We begin with a nanobody of 120 residues that the model could not settle into any reliable position on its target, a bacterial DnaD domain-containing protein. Every structure and outcome here was computed, so binding is always a prediction and never a measurement.

The target sequence: MFFSVEFICSVGIPLSEIAITELGEFCNTFGSELIIEAVNRAIDENAPKWRYIRSILVSWEKKRVKTINDVAALDSQFEISK

The starting nanobody: EVQLVESGGGLVQAGGSLRLSCAASGFLSPIFVMTWYRQAPGKEREWVAAITSRGRTNYADSVKGRFTISRDNSKNTVYLQMNSLKPEDTAVYYCNVVDFLSATSPRTYWGQGTQVTVSS

Backbone model:
Amino acid sequence: MFFSVEFICSVGIPLSEIAITELGEFCNTFGSELIIEAVNRAIDENAPKWRYIRSILVSWEKKRVKTINDVAALDSQFEISK
Amino acid sequence: EVQLVESGGGLVQAGGSLRLSCAASGFLSPIFVMTWYRQAPGKEREWVAAITSRGRTNYADSVKGRFTISRDNSKNTVYLQMNSLKPEDTAVYYCNVVDFLSATSPRTYWGQGTQVTVSS
């Protein structure tokens, strides 16, 4: 949890007390690698905010993502369906 | 273990430009964030811009569109291109690196700072 909080803050995304609590729960669900990937995606979309990061993590939770390879598989399915 | 050296500060007229450099010596892990902060006299240190080891960038609203952070991976050097400078940008600018060697104990390094003064 400290790792994820420090990373998000170091890239300039402020976290409220509520957001820190939610992030802690997501850290129990996902490893730090997936949290970092979600943050990187939010920055890539020019939406460096907790609400956007949260929406990514919620989506991955619904899709039962467990590893970074699961995310890569979802990306491949999306590109094929275009 | 990592040492940071800032350079490129100075006196510039409003509307002018400066390019700050931060050279990191030593070993950085694959996951780190390099950041510029600034501190004006009597004010709290302000986050300005960051670049991740993967090249992702983010900016404070007050500098977005005017400042550009970039990184030279071959030199382990971070730059801050500051354009359209305003007197409000006057501050000591600090380079910061957070190295995420371990998920539980990141290491933080600071430079000594470089003065930027923007005259009207």
């Amino acid at each position: 949890m400290f790792f994820s909080v420090e990373f998000i803050c170091s890239v300039g995304i402020p976290l409220s007390e509520i957001a820190i609590t939610e992030l802690g729960e997501f850290c129990n669900t996902f490893g730090s690698e997936l949290i970092i990937e979600a943050v990187n995606r939010a920055i890539d979309e020019n939406a460096p905010k907790w609400r956007y990061i949260r929406s990514i993590l919620v989506s991955w939770e619904k899709k039962r993502v467990k590893t970074i390879n699961d995310v890569a598989a979802l990306d491949s399915q999306f590109e094929i369906s275009k | 273990e990592v040492q940071l050296v800032e350079s490129g500060g100075g006196l510039v007229q409003a509307g002018g430009s400066l390019r700050l450099s931060c050279a990191a010596s030593g070993f950085l892990s694959p996951i780190f964030v390099m950041t510029w902060y600034r501190q004006a006299p009597g004010k709290e240190r302000e986050w300005v811009a960051a670049i991740t080891s993967r090249g992702r960038t983010n900016y404070a609203d007050s500098v977005k569109g005017r400042f550009t952070i970039s990184r030279d991976n071959s030199k382990n050097t971070v730059y801050l291109q500051m354009n359209s400078l305003k007197p409000e940008d006057t501050a000591v600018y600090y380079c910061n690196v957070v190295d995420f060697l371990s998920a539980t104990s990141p290491r933080t390094y600071w430079g000594q700072g470089t003065q930027v003064t923007v005259s009207s």

Residues are numbered sequentially along each chain, without an antibody numbering scheme. All edits were made to the nanobody, and each variant was compared with the current lead, the best design up to that point.

## Variant 1: Thr57→Val

Thr57→Val, in CDR2, was a probable wash for predicted binding. Valine replaced threonine's hydroxyl with a methyl group and only grazed the target's Ile43, apparently too little contact to matter. The starting design remained the current lead.

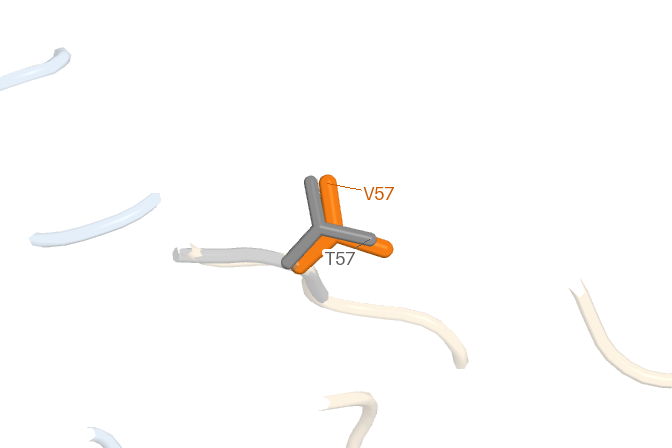
Thr57→Val, with no target residue near enough to draw; close-ups show old side chains in gray, new ones in orange and target residues in blue. Here and below, any dashes link polar atoms that lie close in one sampled model; the text follows the consensus of the predictions, so the two can differ.

## Variant 2: Thr57→Leu/Val98→His/Phe100→His

Thr57→Leu/Val98→His/Phe100→His gave a predicted loss in affinity. Two hydrophobic CDR3 side chains became more polar, while position 57 grew greasier. Neither this variant nor its parent had a dependable placement, so contacts could not explain the loss. We set it aside.

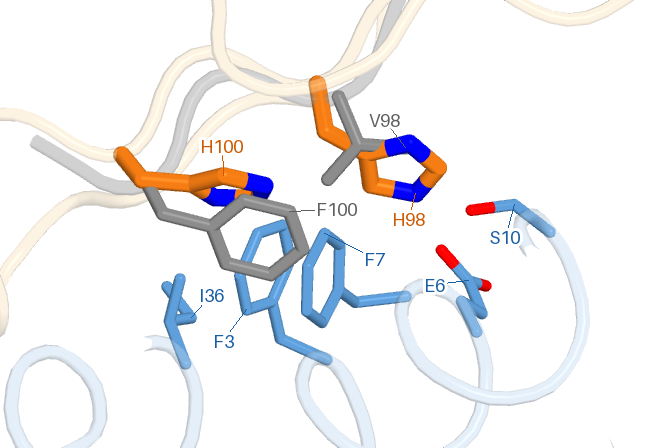
Phe100→His and Val98→His near the target's Phe3, Glu6, Phe7, Ser10 and Ile36, with the old binder laid onto the new pose.

## Variant 3: Pro106→Val

The Pro106→Val variant showed better predicted binding. The nanobody now took a definite position, with Val106 in CDR3 resting against the target's Phe2 and Phe3. A branched hydrophobic side chain suits those aromatic rings, and removing proline may also have let the loop adjust. This became the current lead.

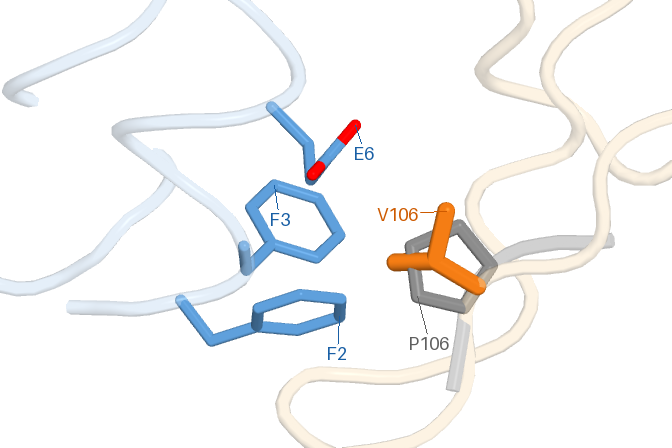
Pro106→Val beside the target's Phe2, Phe3 and Glu6.

## Variant 4: Phe100→Met

With Phe100→Met in place, predicted binding fell sharply. In the current lead, this CDR3 ring lay against the target's Phe3, Glu6 and Phe7; with methionine, the model no longer placed the nanobody reliably. Methionine is hydrophobic too, which suggests that the site needed the ring's flat, rigid shape as well. Phe100 stayed.

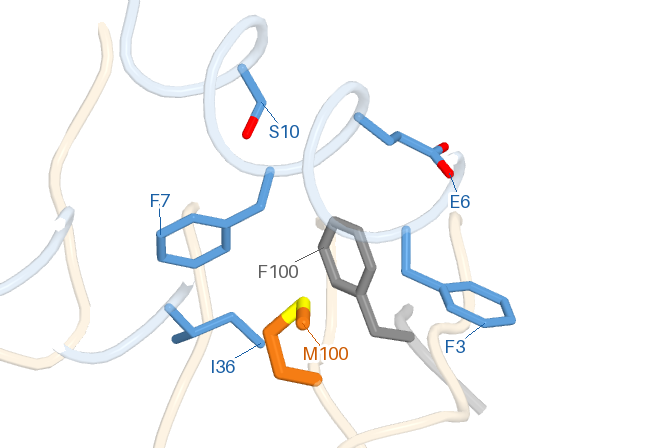
Phe100→Met near the target's Phe3, Glu6, Phe7, Ser10 and Ile36.

## Variant 5: Met34→Phe

Applied to the current lead, Met34→Phe was predicted to be binding-neutral. Neither side chain at this CDR1 position, which usually faces a nanobody's core, made lasting contact with the target. The neighbouring Thr35 gained a hydrogen bond to the backbone of the target's Ser10, without evident benefit. We kept methionine.

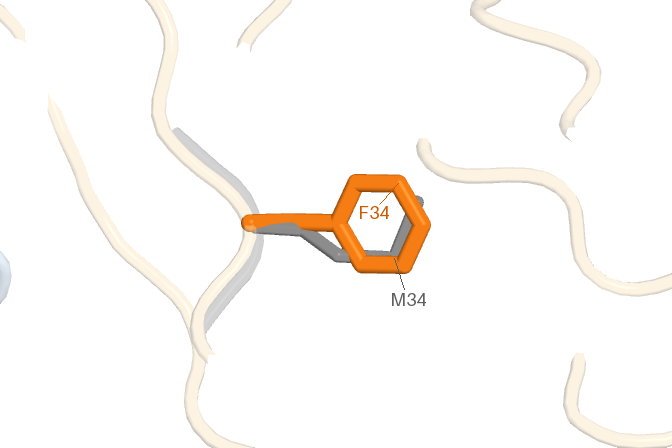
Met34→Phe, with no target residue close enough to be drawn.

## Variant 6: Ile31→Phe/Thr57→Phe/Ala103→Asn

Ile31→Phe/Thr57→Phe/Ala103→Asn was a probable improvement in the model. Ile31 in CDR1 had met the target's Phe7 and Ile36; the larger phenylalanine kept both and reached Phe3. In CDR3, Ala103 had just brushed the target's Phe3, whereas asparagine hydrogen-bonded to its Ser32. Phe57, like the threonine before it, only skimmed the target's Ile43, and the bond from Thr35 to the target's Ser10 appeared again.

Fuller hydrophobic packing and a new polar contact were both plausible contributors, though we could not divide the credit. All three edits entered the current lead.

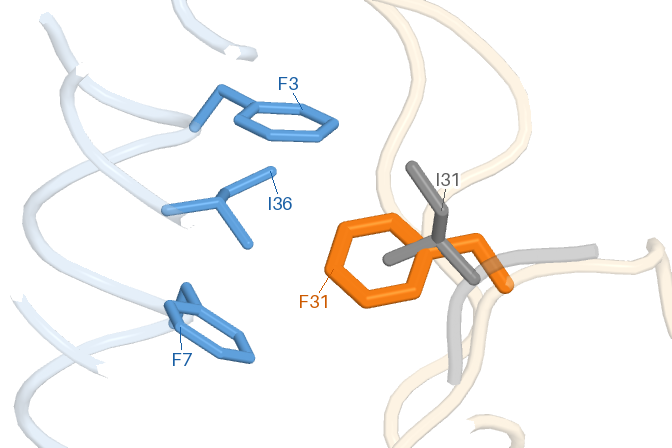
Ile31→Phe beside the target's Phe3, Phe7 and Ile36.

## Variant 7: Asn58→Gly/Phe100→Val/Ser102→His

Asn58→Gly/Phe100→Val/Ser102→His brought a large predicted loss in affinity, and the placement became uncertain. Asn58 in CDR2 had hydrogen-bonded to the backbone of the target's Val11 and leaned on its Pro48, work that glycine has no side chain to do. Valine removed the ring at position 100, while Ser102 had hardly reached the target's Phe3. Either of the first two edits could plausibly have been costly, but none was tested alone. We dropped all three.

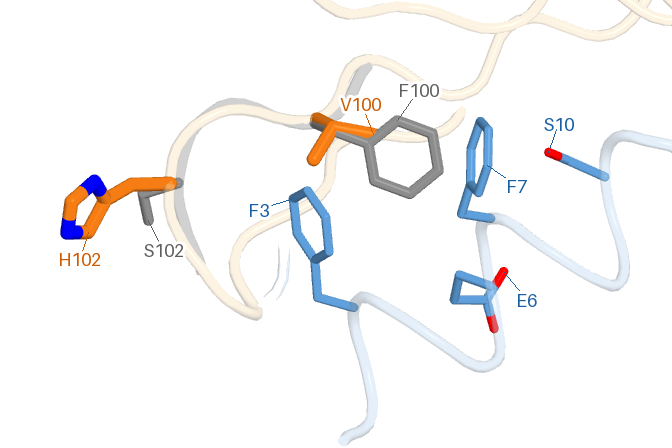
Phe100→Val and Ser102→His near the target's Phe3, Glu6, Phe7 and Ser10, with the variant laid onto the earlier design's pose.

## Variant 8: Ser102→Gly/Asn103→Ala/Val106→Pro

The Ser102→Gly/Asn103→Ala/Val106→Pro variant showed much poorer predicted binding. Gly102 lost serine's faint contact, and Ala103 traded the hydrogen bond to the target's Ser32 for contact with its Phe3. Val106 had covered the target's Phe2, Phe3 and Glu6; proline no longer reached Phe2. The nanobody's Val98 picked up contact with the target's Glu6, evidently too little to compensate.

The result fitted the earlier benefit of valine over proline, although the other edits may have contributed. The current lead stood.

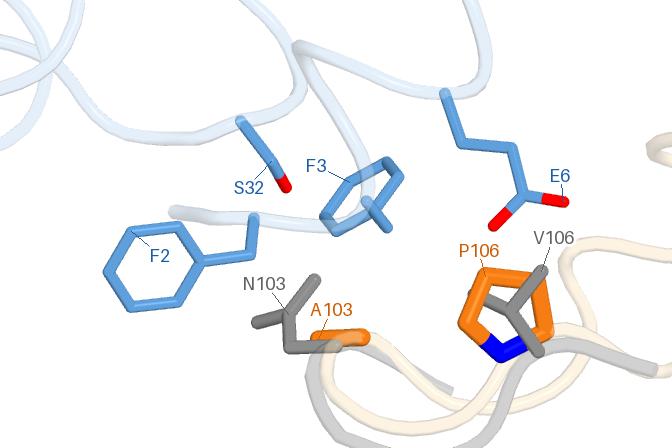
Val106→Pro and Asn103→Ala near the target's Phe2, Phe3, Glu6 and Ser32.

## Variant 9: Met34→Phe

With Met34→Phe in place, now alongside Phe31, Phe57 and Asn103, predicted binding stayed about level. Once again, neither side chain engaged the target consistently, which probably explains the indifference. Met34 was retained.

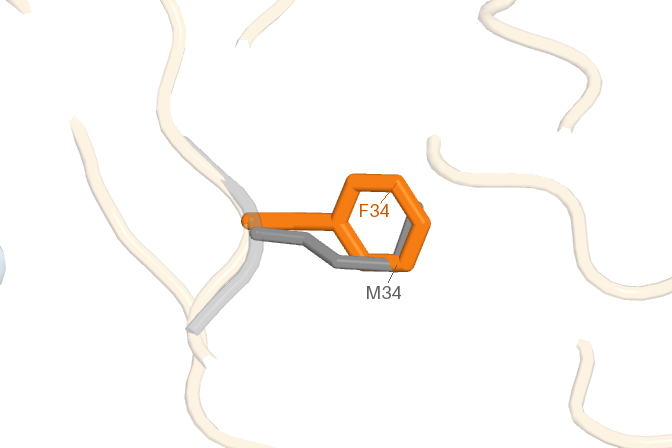
Met34→Phe, with no target residue within drawing distance.

## Variant 10: Pro30→Ser

Applied to the current lead, Pro30→Ser favored binding in the prediction. Neither residue kept a contact with the target, so contacts did not explain the gain. Serine allows more backbone freedom than proline and might have helped CDR1 present the adjacent Phe31, but that is conjecture. Ser30 was carried forward.

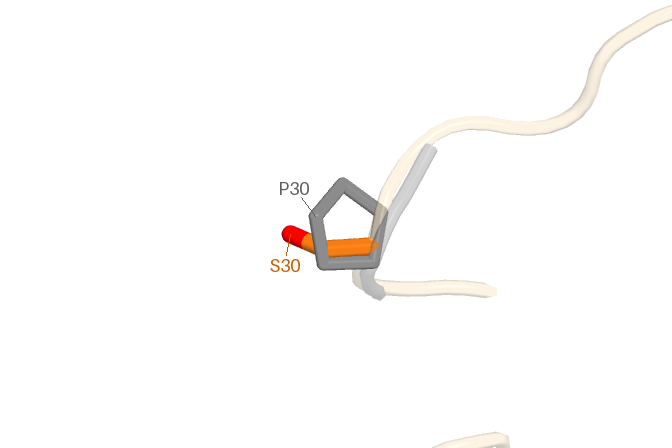
Pro30→Ser, with no target residue near enough to appear.

## Variant 11: Phe31→Leu/Arg54→Gly/Phe100→Trp

Phe31→Leu/Arg54→Gly/Phe100→Trp was a probable impairment to modelled binding. Leu31 held the target's Phe7 and Ile36 but gave up Phe3. Glycine in CDR2 abolished Arg54's salt bridge with the target's Glu33. Trp100 kept the same partners as phenylalanine, consistent with a preference for a large ring there. Elsewhere, Arg56 gained contact with the target's Ile43, and Val106 lost the target's Phe2.

Thinner packing and the missing charge pair were likely costs, though we could not separate them from any effect of tryptophan. The edits were discarded.

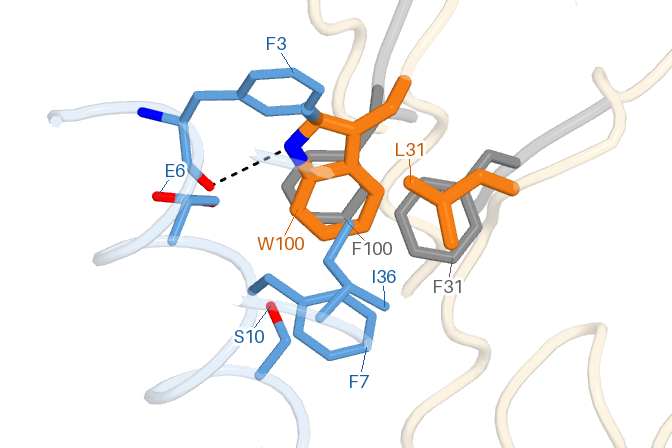
Phe100→Trp and Phe31→Leu near the target's Phe3, Glu6, Phe7, Ser10 and Ile36.

## Variant 12: Phe31→Tyr

Phe31→Tyr produced a large predicted loss in affinity. Phenylalanine had nestled among the target's Phe3, Phe7 and Ile36, but tyrosine retained only Phe7. The sole difference was a hydroxyl, which probably proved too polar or too long for this hydrophobic spot and displaced the ring. We kept Phe31.

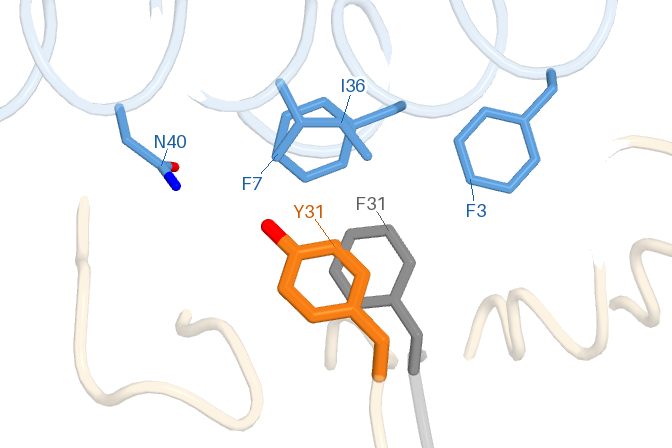
Phe31→Tyr near the target's Phe3, Phe7, Ile36 and Asn40.

## Variant 13: Arg56→Ser

The Arg56→Ser variant showed far poorer predicted binding. This CDR2 arginine had lain along the target's Asn40 and formed a salt bridge with its Asp44. Serine managed only a hydrogen bond to Asp44. New contacts arose nearby: the nanobody's Thr52 met the target's Phe7, and Arg54 reached the target's Asn40 and paired with its Glu37. These apparently could not replace a long, positive side chain at position 56, so arginine stayed.

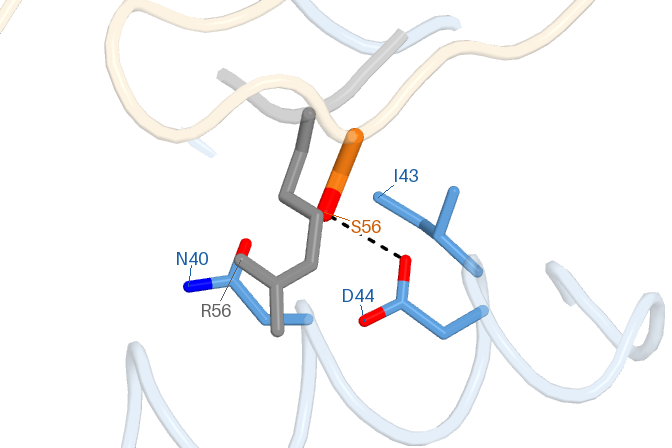
Arg56→Ser near the target's Asn40, Ile43 and Asp44.

## Variant 14: Ser102→Gly/Asn103→Ala/Val106→Pro

With Ser102→Gly/Asn103→Ala/Val106→Pro in place, this time on a lead carrying Ser30, predicted binding fell steeply. Positions 102 and 103 lost steady contact with the target, including the hydrogen bond to Ser32. Pro106 kept the target's Glu6 but neither Phe2 nor Phe3, and Val98 again met that glutamate. This part of CDR3 seemed to have let go of the aromatic patch. The current lead was unchanged.

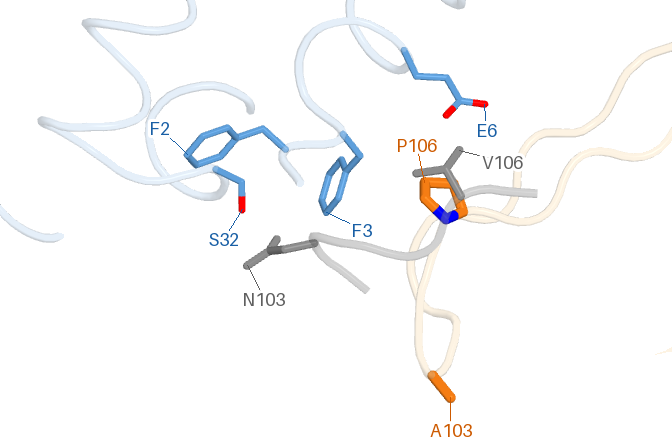
Val106→Pro and Asn103→Ala with the target's Phe2, Phe3, Glu6 and Ser32.

## Variant 15: Arg54→Asn/Arg56→Tyr/Phe100→Ser

Applied to the current lead, Arg54→Asn/Arg56→Tyr/Phe100→Ser was predicted to disfavor binding strongly. No trustworthy placement remained. The neutral replacements could not form the arginines' salt bridges to the target's Glu33 and Asp44, and serine offered no ring for its Phe3 and Phe7. The charged and hydrophobic anchors were probably both undermined, in unknown shares. None of these edits was kept.

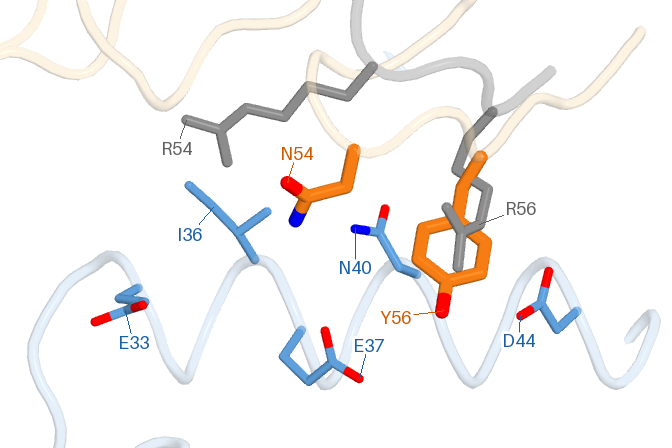
Arg56→Tyr and Arg54→Asn near the target's Glu33, Ile36, Glu37, Asn40 and Asp44.

## Variant 16: Phe31→Gln

Phe31→Gln was a probable impairment, and a large one, in the model. Glutamine lost the target's Phe3 and Phe7 and only grazed its Ile36. As with tyrosine, a polar group seemed ill suited to this hydrophobic surface. Phe31 stayed.

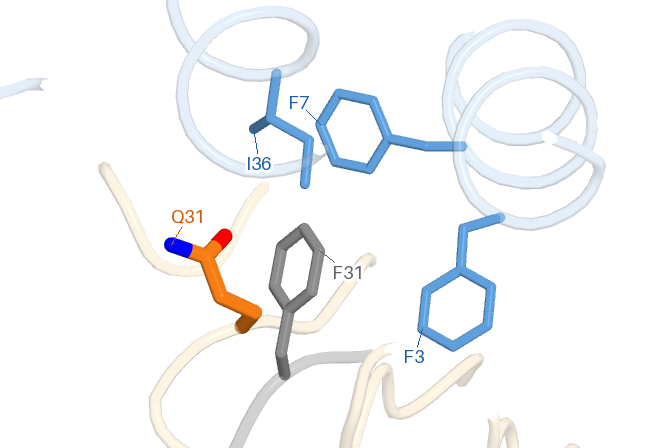
Phe31→Gln near the target's Phe3, Phe7 and Ile36.

## The overall best design

That left variant 10 as the best design, carrying Pro30→Ser/Ile31→Phe/Thr57→Phe/Ala103→Asn/Pro106→Val. It was predicted to bind far better than the start, with a confidently modelled interface.

Its sequence: EVQLVESGGGLVQAGGSLRLSCAASGFLSSFFVMTWYRQAPGKEREWVAAITSRGRFNYADSVKGRFTISRDNSKNTVYLQMNSLKPEDTAVYYCNVVDFLSNTSVRTYWGQGTQVTVSS

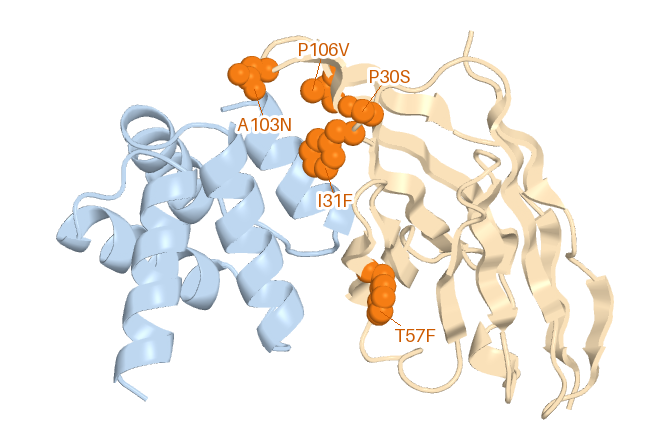
The final complex, with the target in pale blue, the nanobody in pale orange and side chains that differ from the start as orange spheres.

So what did this target want? The predictions favored, first, hydrophobic cover for the helical surface formed by its Phe2, Phe3, Phe7 and Ile36. The nanobody supplied that with phenylalanines at 31 and 100 and valine at 106, while Val33 lay against the target's Phe7, Ser10 and Val11.

They also favored positive charge facing the target's acidic residues: Arg56 for Asp44 and, on weaker evidence because it was never edited alone, Arg54 for Glu33. Hydrogen bonds completed the interface, from Thr35 and the framework's Trp47 to the backbone of the target's Ser10, from Asn58 to that of its Val11, and from Asn103 to its Ser32. None of these was tested in isolation.

Finally, the predictions argued against polar groups at 31, even a single hydroxyl, against losing the ring at 100, against a short, neutral side chain at 56, and against proline at 30 or 106. What they favored was a snug, largely aromatic centre with complementary charges beside it.